Target, a putative ring-cleaving dioxygenase: MGKVLVPHFGVHLSAPEFAALKQRLNDQNISYVDEPYIRFKGSDFEQETFFIADPAGNILEIKTMKHPEKLFD

Starting antibody Fv, numbered sequentially along each chain: VH: QVQLKQSGPGLVQPSQSLSITCTVSGFPVTLYRIHWVRQSPGKGLEWLGLILPFGDTDYSPAFISRLSISEDNSKSQVFFKMNSLQADDTAIYFCARNMQGKIREGAIYWGQGTSVTVSS VL: DIVMTQSQKFMSTTVGDRVSITCKASQNVNKYVAWYQQKPGQSPKLLIYSASTRNTGVPDRFTGSGSGTDFTLTISNMQSEDLADYFCQQLYDYPSYTFGGGTKLEIK

Predicted starting complex, target first:
Amino acid sequence: MGKVLVPHFGVHLSAPEFAALKQRLNDQNISYVDEPYIRFKGSDFEQETFFIADPAGNILEIKTMKHPEKLFD
Amino acid sequence: QVQLKQSGPGLVQPSQSLSITCTVSGFPVTLYRIHWVRQSPGKGLEWLGLILPFGDTDYSPAFISRLSISEDNSKSQVFFKMNSLQADDTAIYFCARNMQGKIREGAIYWGQGTSVTVSS
Amino acid sequence: DIVMTQSQKFMSTTVGDRVSITCKASQNVNKYVAWYQQKPGQSPKLLIYSASTRNTGVPDRFTGSGSGTDFTLTISNMQSEDLADYFCQQLYDYPSYTFGGGTKLEIK
């Protein structure tokens, strides 16, 4: 494993898109690499995040920001 | 098959830093949450912090100012560092892992513990 | 932080008895409570998660119950190997996953 990297990239979704994806994954009983959790609760940078694997073995970090306008300040 | 093995016991002088290495086997460390918990006679079990998949960390508010957790997936290792130790930091320190993907179900795999004494 | 209170620090029991260990949360933690067993010189062992689900390999004499703020670990037909410390932990309030103070079971 020391010579094999785990492919990984992040995707930011709008709150409605994030909720819709989460619902589809749950309806299909798809296993998360890491279940949805909230970070920085109560702050301007509050976000919800989960990790899933795609069929090719890439690990996707999916997140939504409560205050997405802060990404550009 | 899943194992977490911790570096050995330590004697630390007040105000110095503690470093513990948790070496894992049976899973790719960067895909799992690794928690750190300590146990002392006076305070019992205390949750200290964790490292998330791909290296982000979150810490207990009581420890955030002096705790640093990192990992090296190529070595299957998680590194725990705590600064500015005082006598009441004397404890057994554990690394631990959740069930795969679960975030609210407690830690199923535990290291053997590292006994740390902070002497005056 | 959410305080998890195990009001009895020590409990005396005998083999064959039914023992109930309580844990009270300072605020609602839904069902997100785990119970651990710990014997001297050993790491904690996960017994129960999500308040009532037994971890694999845990004997069915261990039963977890409760939701919200009041939680109970019950050991029916107490065995000598069940003499240990027992801790609850809330896993509701990420990231600060606090533990109860522990309850030590002893033989009368």

All structures and outcomes were computed predictions, and none was tested by experiment.

## Mutant 1

Heavy-chain Lys102Arg and light-chain Tyr94Trp were considered together, and tended to improve predicted binding. Light-chain Tyr94 had rested against target Tyr37 alone, whereas the larger indole also reached Arg39 and Phe40. Heavy-chain Arg102 gave up the lysine's salt bridge to target Glu35. Elsewhere, heavy-chain Gly101 gained a backbone hydrogen bond to target Val33, and light-chain Asp93 paired with target Lys41. These gains probably outweighed the lost bridge, and the mutant became the reference, the design on which further replacements were made.

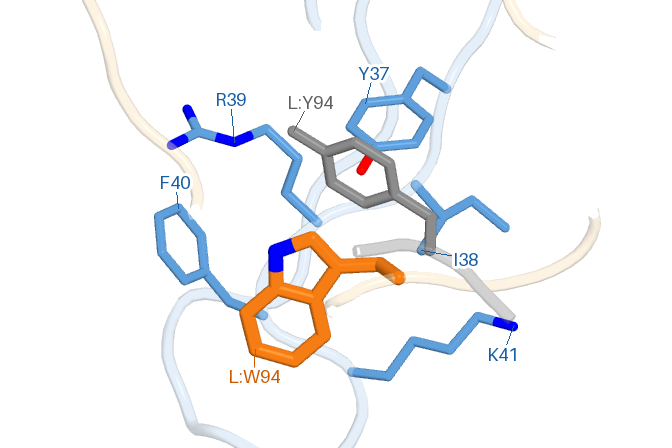
Light-chain Tyr94Trp beside target Tyr37, Arg39 and Phe40, with the old side chain gray, the new one orange and target residues blue. Each close-up shows one of several predicted models, with close polar atoms joined by dashes; the discussion ignores those that don't recur across predictions.

## Mutant 2

Heavy-chain Leu52Val and Asp58Thr were modeled, and appeared to impair binding severely. The shorter valine only grazed target Tyr37, against which leucine had packed. Heavy-chain Asp58 had packed against and hydrogen-bonded to that tyrosine while forming a salt bridge with target Arg39; neutral threonine kept none of this. The bonds to target Val33 and Lys41 also disappeared. Lost reach and lost charge may both have mattered, and the reference was retained.

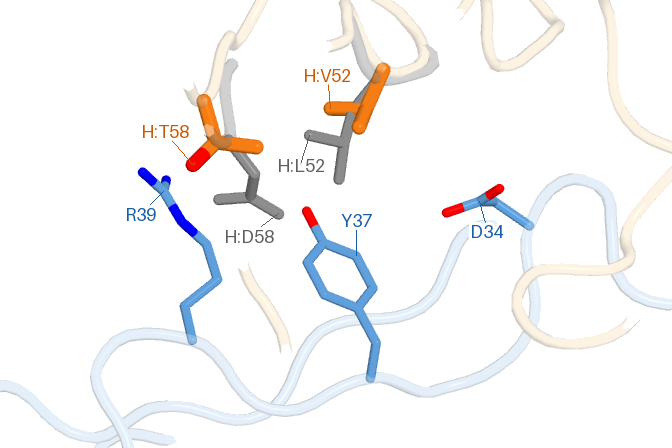
Heavy-chain Leu52Val and Asp58Thr with target Asp34, Tyr37 and Arg39.

## Mutant 3

Heavy-chain Gly101Ala with Ile103Phe was predicted to leave the antibody much less able to bind. The glycine backbone had hydrogen-bonded to those of target Val33 and Glu35, but alanine merely brushed this loop, perhaps because its methyl group prevented a close approach. Phenylalanine preserved the isoleucine's packing against target Glu35 and Tyr37 without its backbone hydrogen bond to Glu35. Light-chain Tyr97 also lost a hydrogen bond to target Tyr37. Neither replacement was kept.

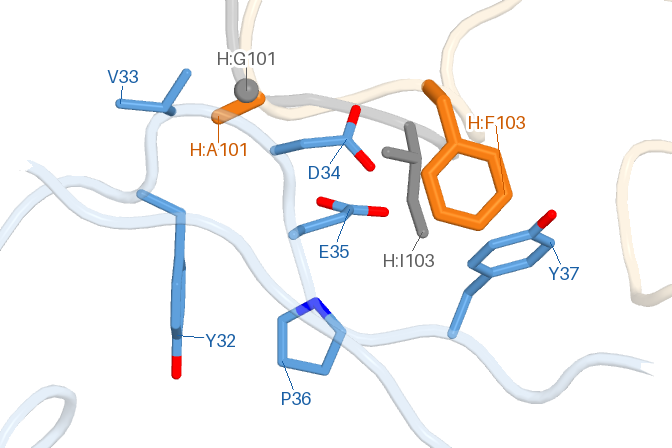
Heavy-chain Ile103Phe and Gly101Ala along target residues Tyr32 to Tyr37.

## Mutant 4

The mutant carrying heavy-chain Leu52Lys and Arg102Lys with light-chain Trp94Tyr was expected to show far weaker binding than the reference. Heavy-chain Lys52 still lay against target Tyr37 but brought a positive charge close to Arg39, a likely source of repulsion. Light-chain Tyr94 exchanged the tryptophan's broad packing for a glancing contact with target Ile38. Heavy-chain Lys102 recovered its salt bridge to target Glu35, evidently too little to compensate, and the set was dropped.

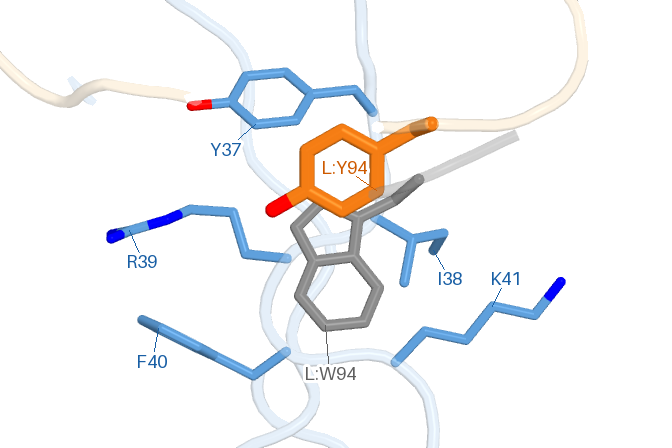
Light-chain Trp94Tyr with target residues Tyr37 to Lys41.

## Mutant 5

With heavy-chain Leu31Asp and Gly101Arg, the antibody was a far worse predicted binder than the reference. The leucine had contacted target Ile59, and the glycine had bonded to the backbone of target Val33 and Glu35. The mutant could not be placed reliably, so its contacts were unknown. A charge beside a hydrophobic residue and bulk at a close backbone pairing were both plausible liabilities. The reference stood.

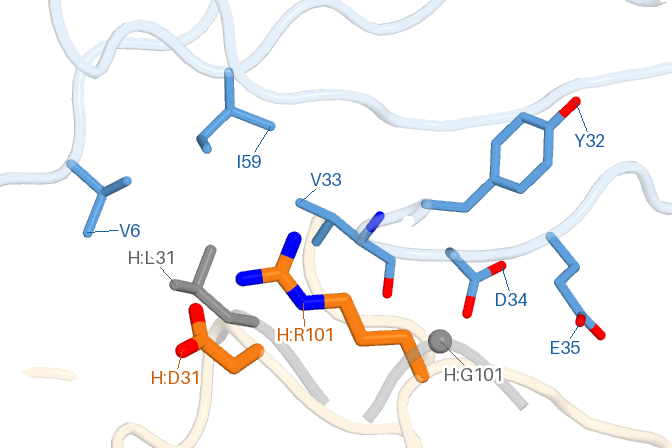
Heavy-chain Gly101Arg and Leu31Asp, overlaid on the reference pose, with target Val6, Val33, Glu35 and Ile59.

## Mutant 6

For heavy-chain Leu52Ile, Pro53Ile and Phe54Val with light-chain Asp93Glu, the computed effect on binding was strongly unfavorable. In the reference, heavy-chain Leu52 met target Tyr37, heavy-chain Pro53 met target Asp34 and Phe51, and light-chain Asp93 paired with target Lys41. Heavy-chain Phe54 covered a largely hydrophobic patch of target Val6, His8, Phe51 and Ile59, for which valine may have been too small. No dependable complex emerged, and no single replacement could be blamed. None was carried forward.

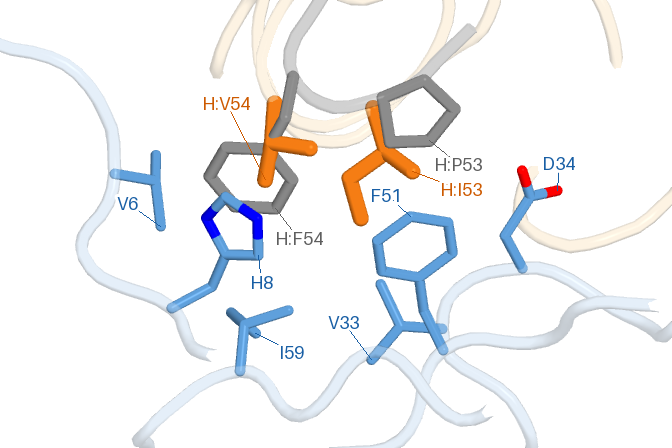
Heavy-chain Phe54Val and Pro53Ile with target Val6, His8, Asp34, Phe51 and Ile59.

## Mutant 7

Heavy-chain Leu31Pro, Phe54Ala and Gly101Asn were considered together, and tended to worsen predicted binding greatly. The antibody's placement was uncertain, leaving only the old contacts as a guide. The first two replacements removed side chains that had lain against target Ile59, including the ring that also covered Val6, His8 and Phe51. Asparagine may additionally have disturbed the backbone pairing with target Val33 and Glu35. The reference was unchanged.

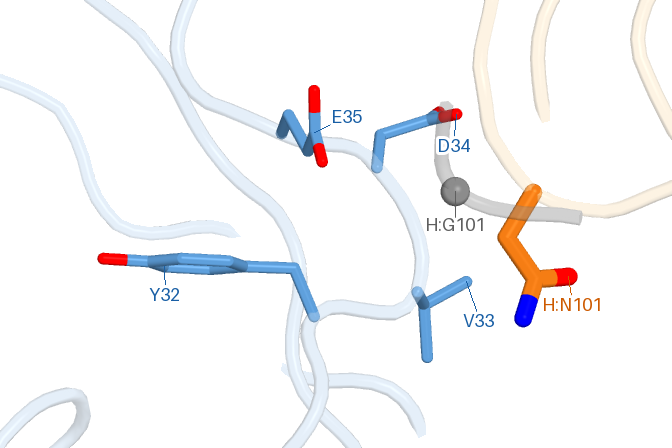
Heavy-chain Gly101Asn with target Tyr32, Val33, Asp34 and Glu35.

## Mutant 8

Heavy-chain Pro28Asp and Arg102Lys were modeled with light-chain Trp94Tyr, and appeared to impair binding. Heavy-chain Asp28 just reached target Val6, where proline had made no lasting contact, and the lysine again bridged to target Glu35. Light-chain Tyr94 held target Tyr37 but relinquished Arg39 and Phe40. Hydrogen bonds to target Val33 and Tyr37 and the salt bridge to Lys41 were lost elsewhere. The result was consistent with a preference for the larger ring, without isolating it, and the reference was kept.

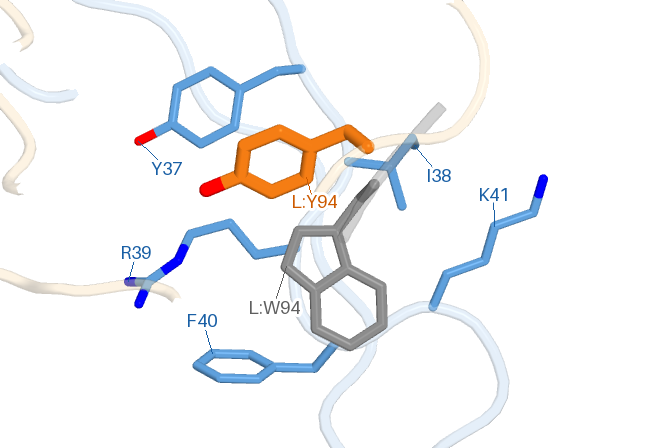
Light-chain Trp94Tyr beside target Tyr37, Arg39, Phe40 and Lys41.

## Mutant 9

Heavy-chain Phe54Tyr with light-chain Asp93Tyr was predicted to leave the antibody far less able to bind. No trustworthy arrangement of the complex was obtained. The first replacement added a hydroxyl that may have been costly to bury among target Val6, His8, Phe51 and Ile59, while the second removed the charge that had paired with target Lys41. Either could have been responsible, and both were discarded.

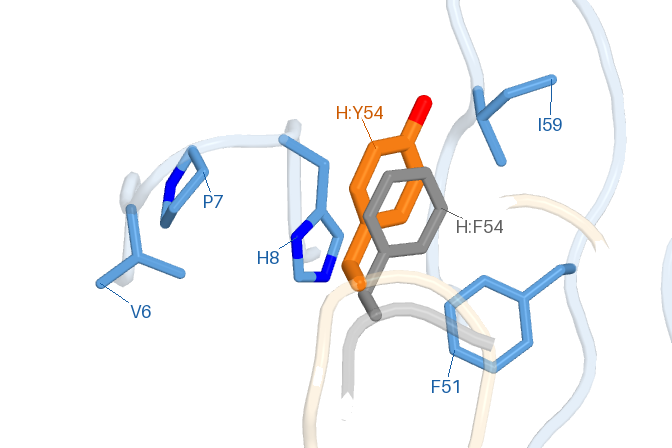
Heavy-chain Phe54Tyr with target Val6, Pro7, His8, Phe51 and Ile59.

## Mutant 10

The heavy-chain Arg33Gly and Pro53Tyr mutant was expected to show much weaker binding than the reference. The arginine had formed a salt bridge with target Asp34 and packed against Tyr37, roles that glycine could not fill. Tyrosine may have crowded the proline's place beside target Asp34 and Phe51, although the modeled complex was too uncertain to show this. The reference remained in place.

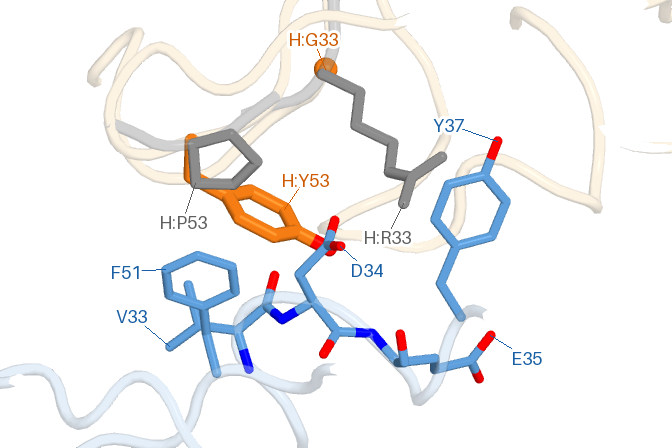
Heavy-chain Pro53Tyr and Arg33Gly, overlaid on the reference pose, with target Asp34, Tyr37 and Phe51.

## Mutant 11

With heavy-chain Pro53Ile, Thr57Gln, Arg102Lys and Ile103His, the antibody was a better predicted binder than the reference. Heavy-chain Ile53 kept the proline's contacts with target Asp34 and Phe51, and heavy-chain Gln57 preserved a backbone hydrogen bond to target Arg39. Lysine packed against and formed a salt bridge with target Glu35, which arginine had only skimmed. Histidine retained the isoleucine's packing and hydrogen-bonded to the backbone of target Glu35 and Pro36. These polar contacts may have outweighed losses elsewhere, including the bond to target Val33. All four replacements entered the new reference.

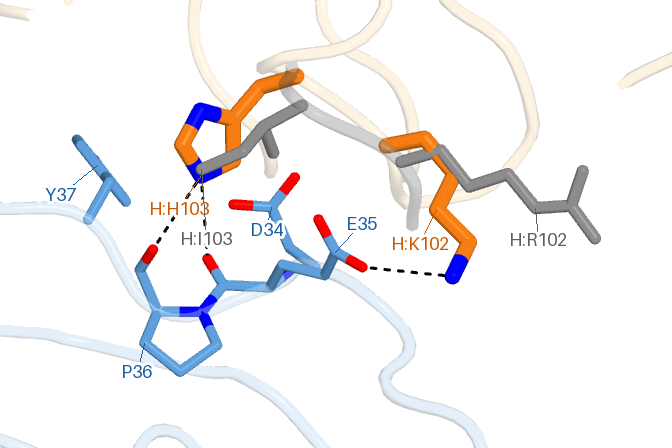
Heavy-chain Ile103His and Arg102Lys with target Asp34, Glu35, Pro36 and Tyr37.

## Mutant 12

For heavy-chain Ile53Pro and His103Pro with light-chain Trp94Tyr, the computed effect on binding was highly unfavorable. Heavy-chain Pro53 touched target Asp34 but no longer Phe51. Heavy-chain Pro103, which cannot donate a hydrogen bond, kept the histidine's packing but lost its bonds to target Glu35 and Pro36. Light-chain Tyr94 scarcely reached target Ile38 and Arg39, whereas tryptophan had lain against Arg39 and Phe40. Each loss may have contributed, and the mutant was set aside.

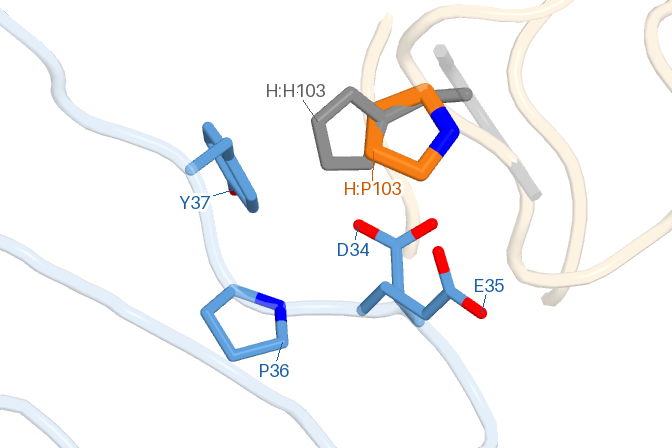
Heavy-chain His103Pro with target residues Asp34 to Tyr37.

## Mutant 13

Heavy-chain Arg33Lys and Gly101Lys were considered with light-chain Tyr92Arg, and tended to worsen predicted binding sharply. The new contacts could not be established. Heavy-chain Lys33 may have failed to reproduce the arginine's hold on target Asp34 and Tyr37, and heavy-chain Lys101 may have obstructed the backbone pairing with target Glu35. The light-chain arginine added positive charge where tyrosine had lightly touched target Lys41. None was adopted.

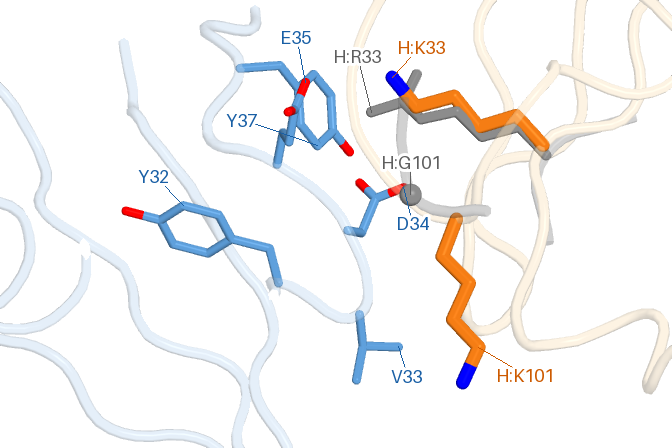
Heavy-chain Gly101Lys and Arg33Lys, overlaid on the reference pose, with target Asp34, Glu35 and Tyr37.

## Mutant 14

Heavy-chain Pro28Asp, Leu52Tyr and Met99Arg were modeled, and appeared to enhance binding. The tyrosine packed against target Tyr37 and Arg39, as leucine had, and its ring might have suited these aromatic and cationic neighbors better. The aspartate made only marginal contact with target Val6, neither residue at heavy-chain position 99 engaged the target steadily, and heavy-chain His103 lost its bond to target Pro36. The contacts therefore did not clearly explain the gain. This mutant became the reference.

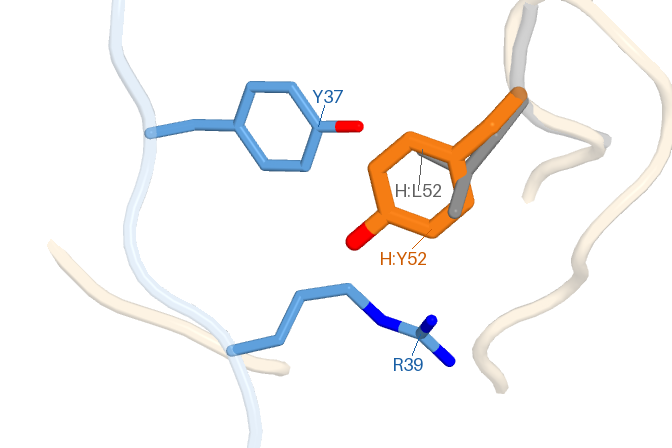
Heavy-chain Leu52Tyr with target Tyr37 and Arg39.

## Mutant 15

Heavy-chain Ile53Trp and His103Met with light-chain Asp93Tyr were predicted to leave the antibody much less able to bind. Its position on the target was unresolved. Tryptophan may have been too large for the isoleucine's site by target Asp34 and Phe51, methionine lacked the histidine's capacity to bond to the backbone of target Glu35, and tyrosine could not form the salt bridge with target Lys41. The reference was retained.

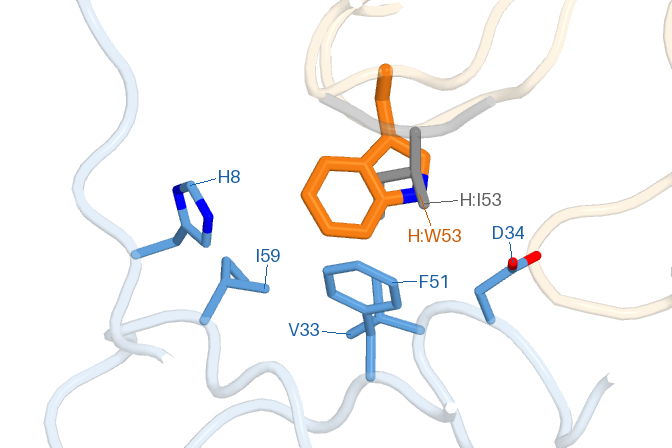
Heavy-chain Ile53Trp, overlaid on the reference pose, with target His8, Asp34, Phe51 and Ile59.

## Final design and target preferences

Mutant 14 was the best overall, with a confidently modeled interface and far better predicted binding than the start. It carried heavy-chain Pro28Asp, Leu52Tyr, Pro53Ile, Thr57Gln, Met99Arg and Ile103His, together with light-chain Tyr94Trp.

Final sequence: VH: QVQLKQSGPGLVQPSQSLSITCTVSGFDVTLYRIHWVRQSPGKGLEWLGLIYIFGDQDYSPAFISRLSISEDNSKSQVFFKMNSLQADDTAIYFCARNRQGKHREGAIYWGQGTSVTVSS VL: DIVMTQSQKFMSTTVGDRVSITCKASQNVNKYVAWYQQKPGQSPKLLIYSASTRNTGVPDRFTGSGSGTDFTLTISNMQSEDLADYFCQQLYDWPSYTFGGGTKLEIK

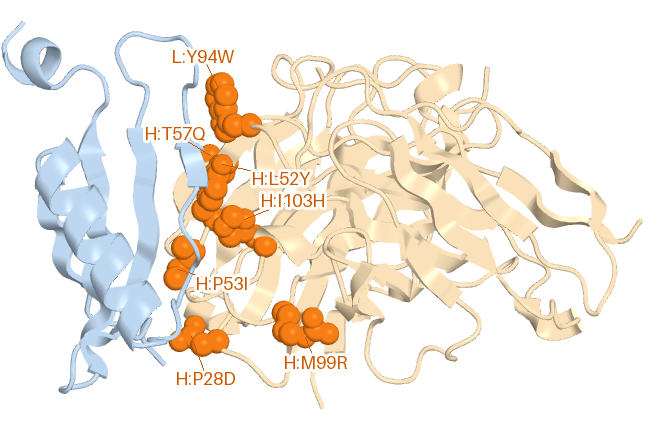
The whole final complex, with the target pale blue, the antibody pale orange and side chains that differ from the start as orange spheres.

Because replacements were always combined, preferences at single positions remained inferences. For packing, the predictions favored heavy-chain Phe54 against target His8, Phe51 and Ile59, flanked by moderately sized nonpolar residues at heavy-chain positions 31 and 53. They also favored aromatic rings around target Arg39, supplied by heavy-chain Tyr52 and light-chain Trp94.

Among polar contacts, they favored complementary charges: heavy-chain Arg33 and Lys102 opposite target Asp34 and Glu35, heavy-chain Asp56 and Asp58 opposite target Arg39, and light-chain Asp93 opposite target Lys41. The backbone of target Glu35 was best met by glycine at heavy-chain position 101 and a hydrogen-bonding residue such as histidine at 103.

The predictions disfavored every combination that replaced heavy-chain Arg33, Phe54, Asp58 or Gly101, or light-chain Asp93. They likewise disfavored those with a beta-branched or positive residue at heavy-chain position 52, a large aromatic ring at heavy-chain position 53, or a return to tyrosine at light-chain position 94.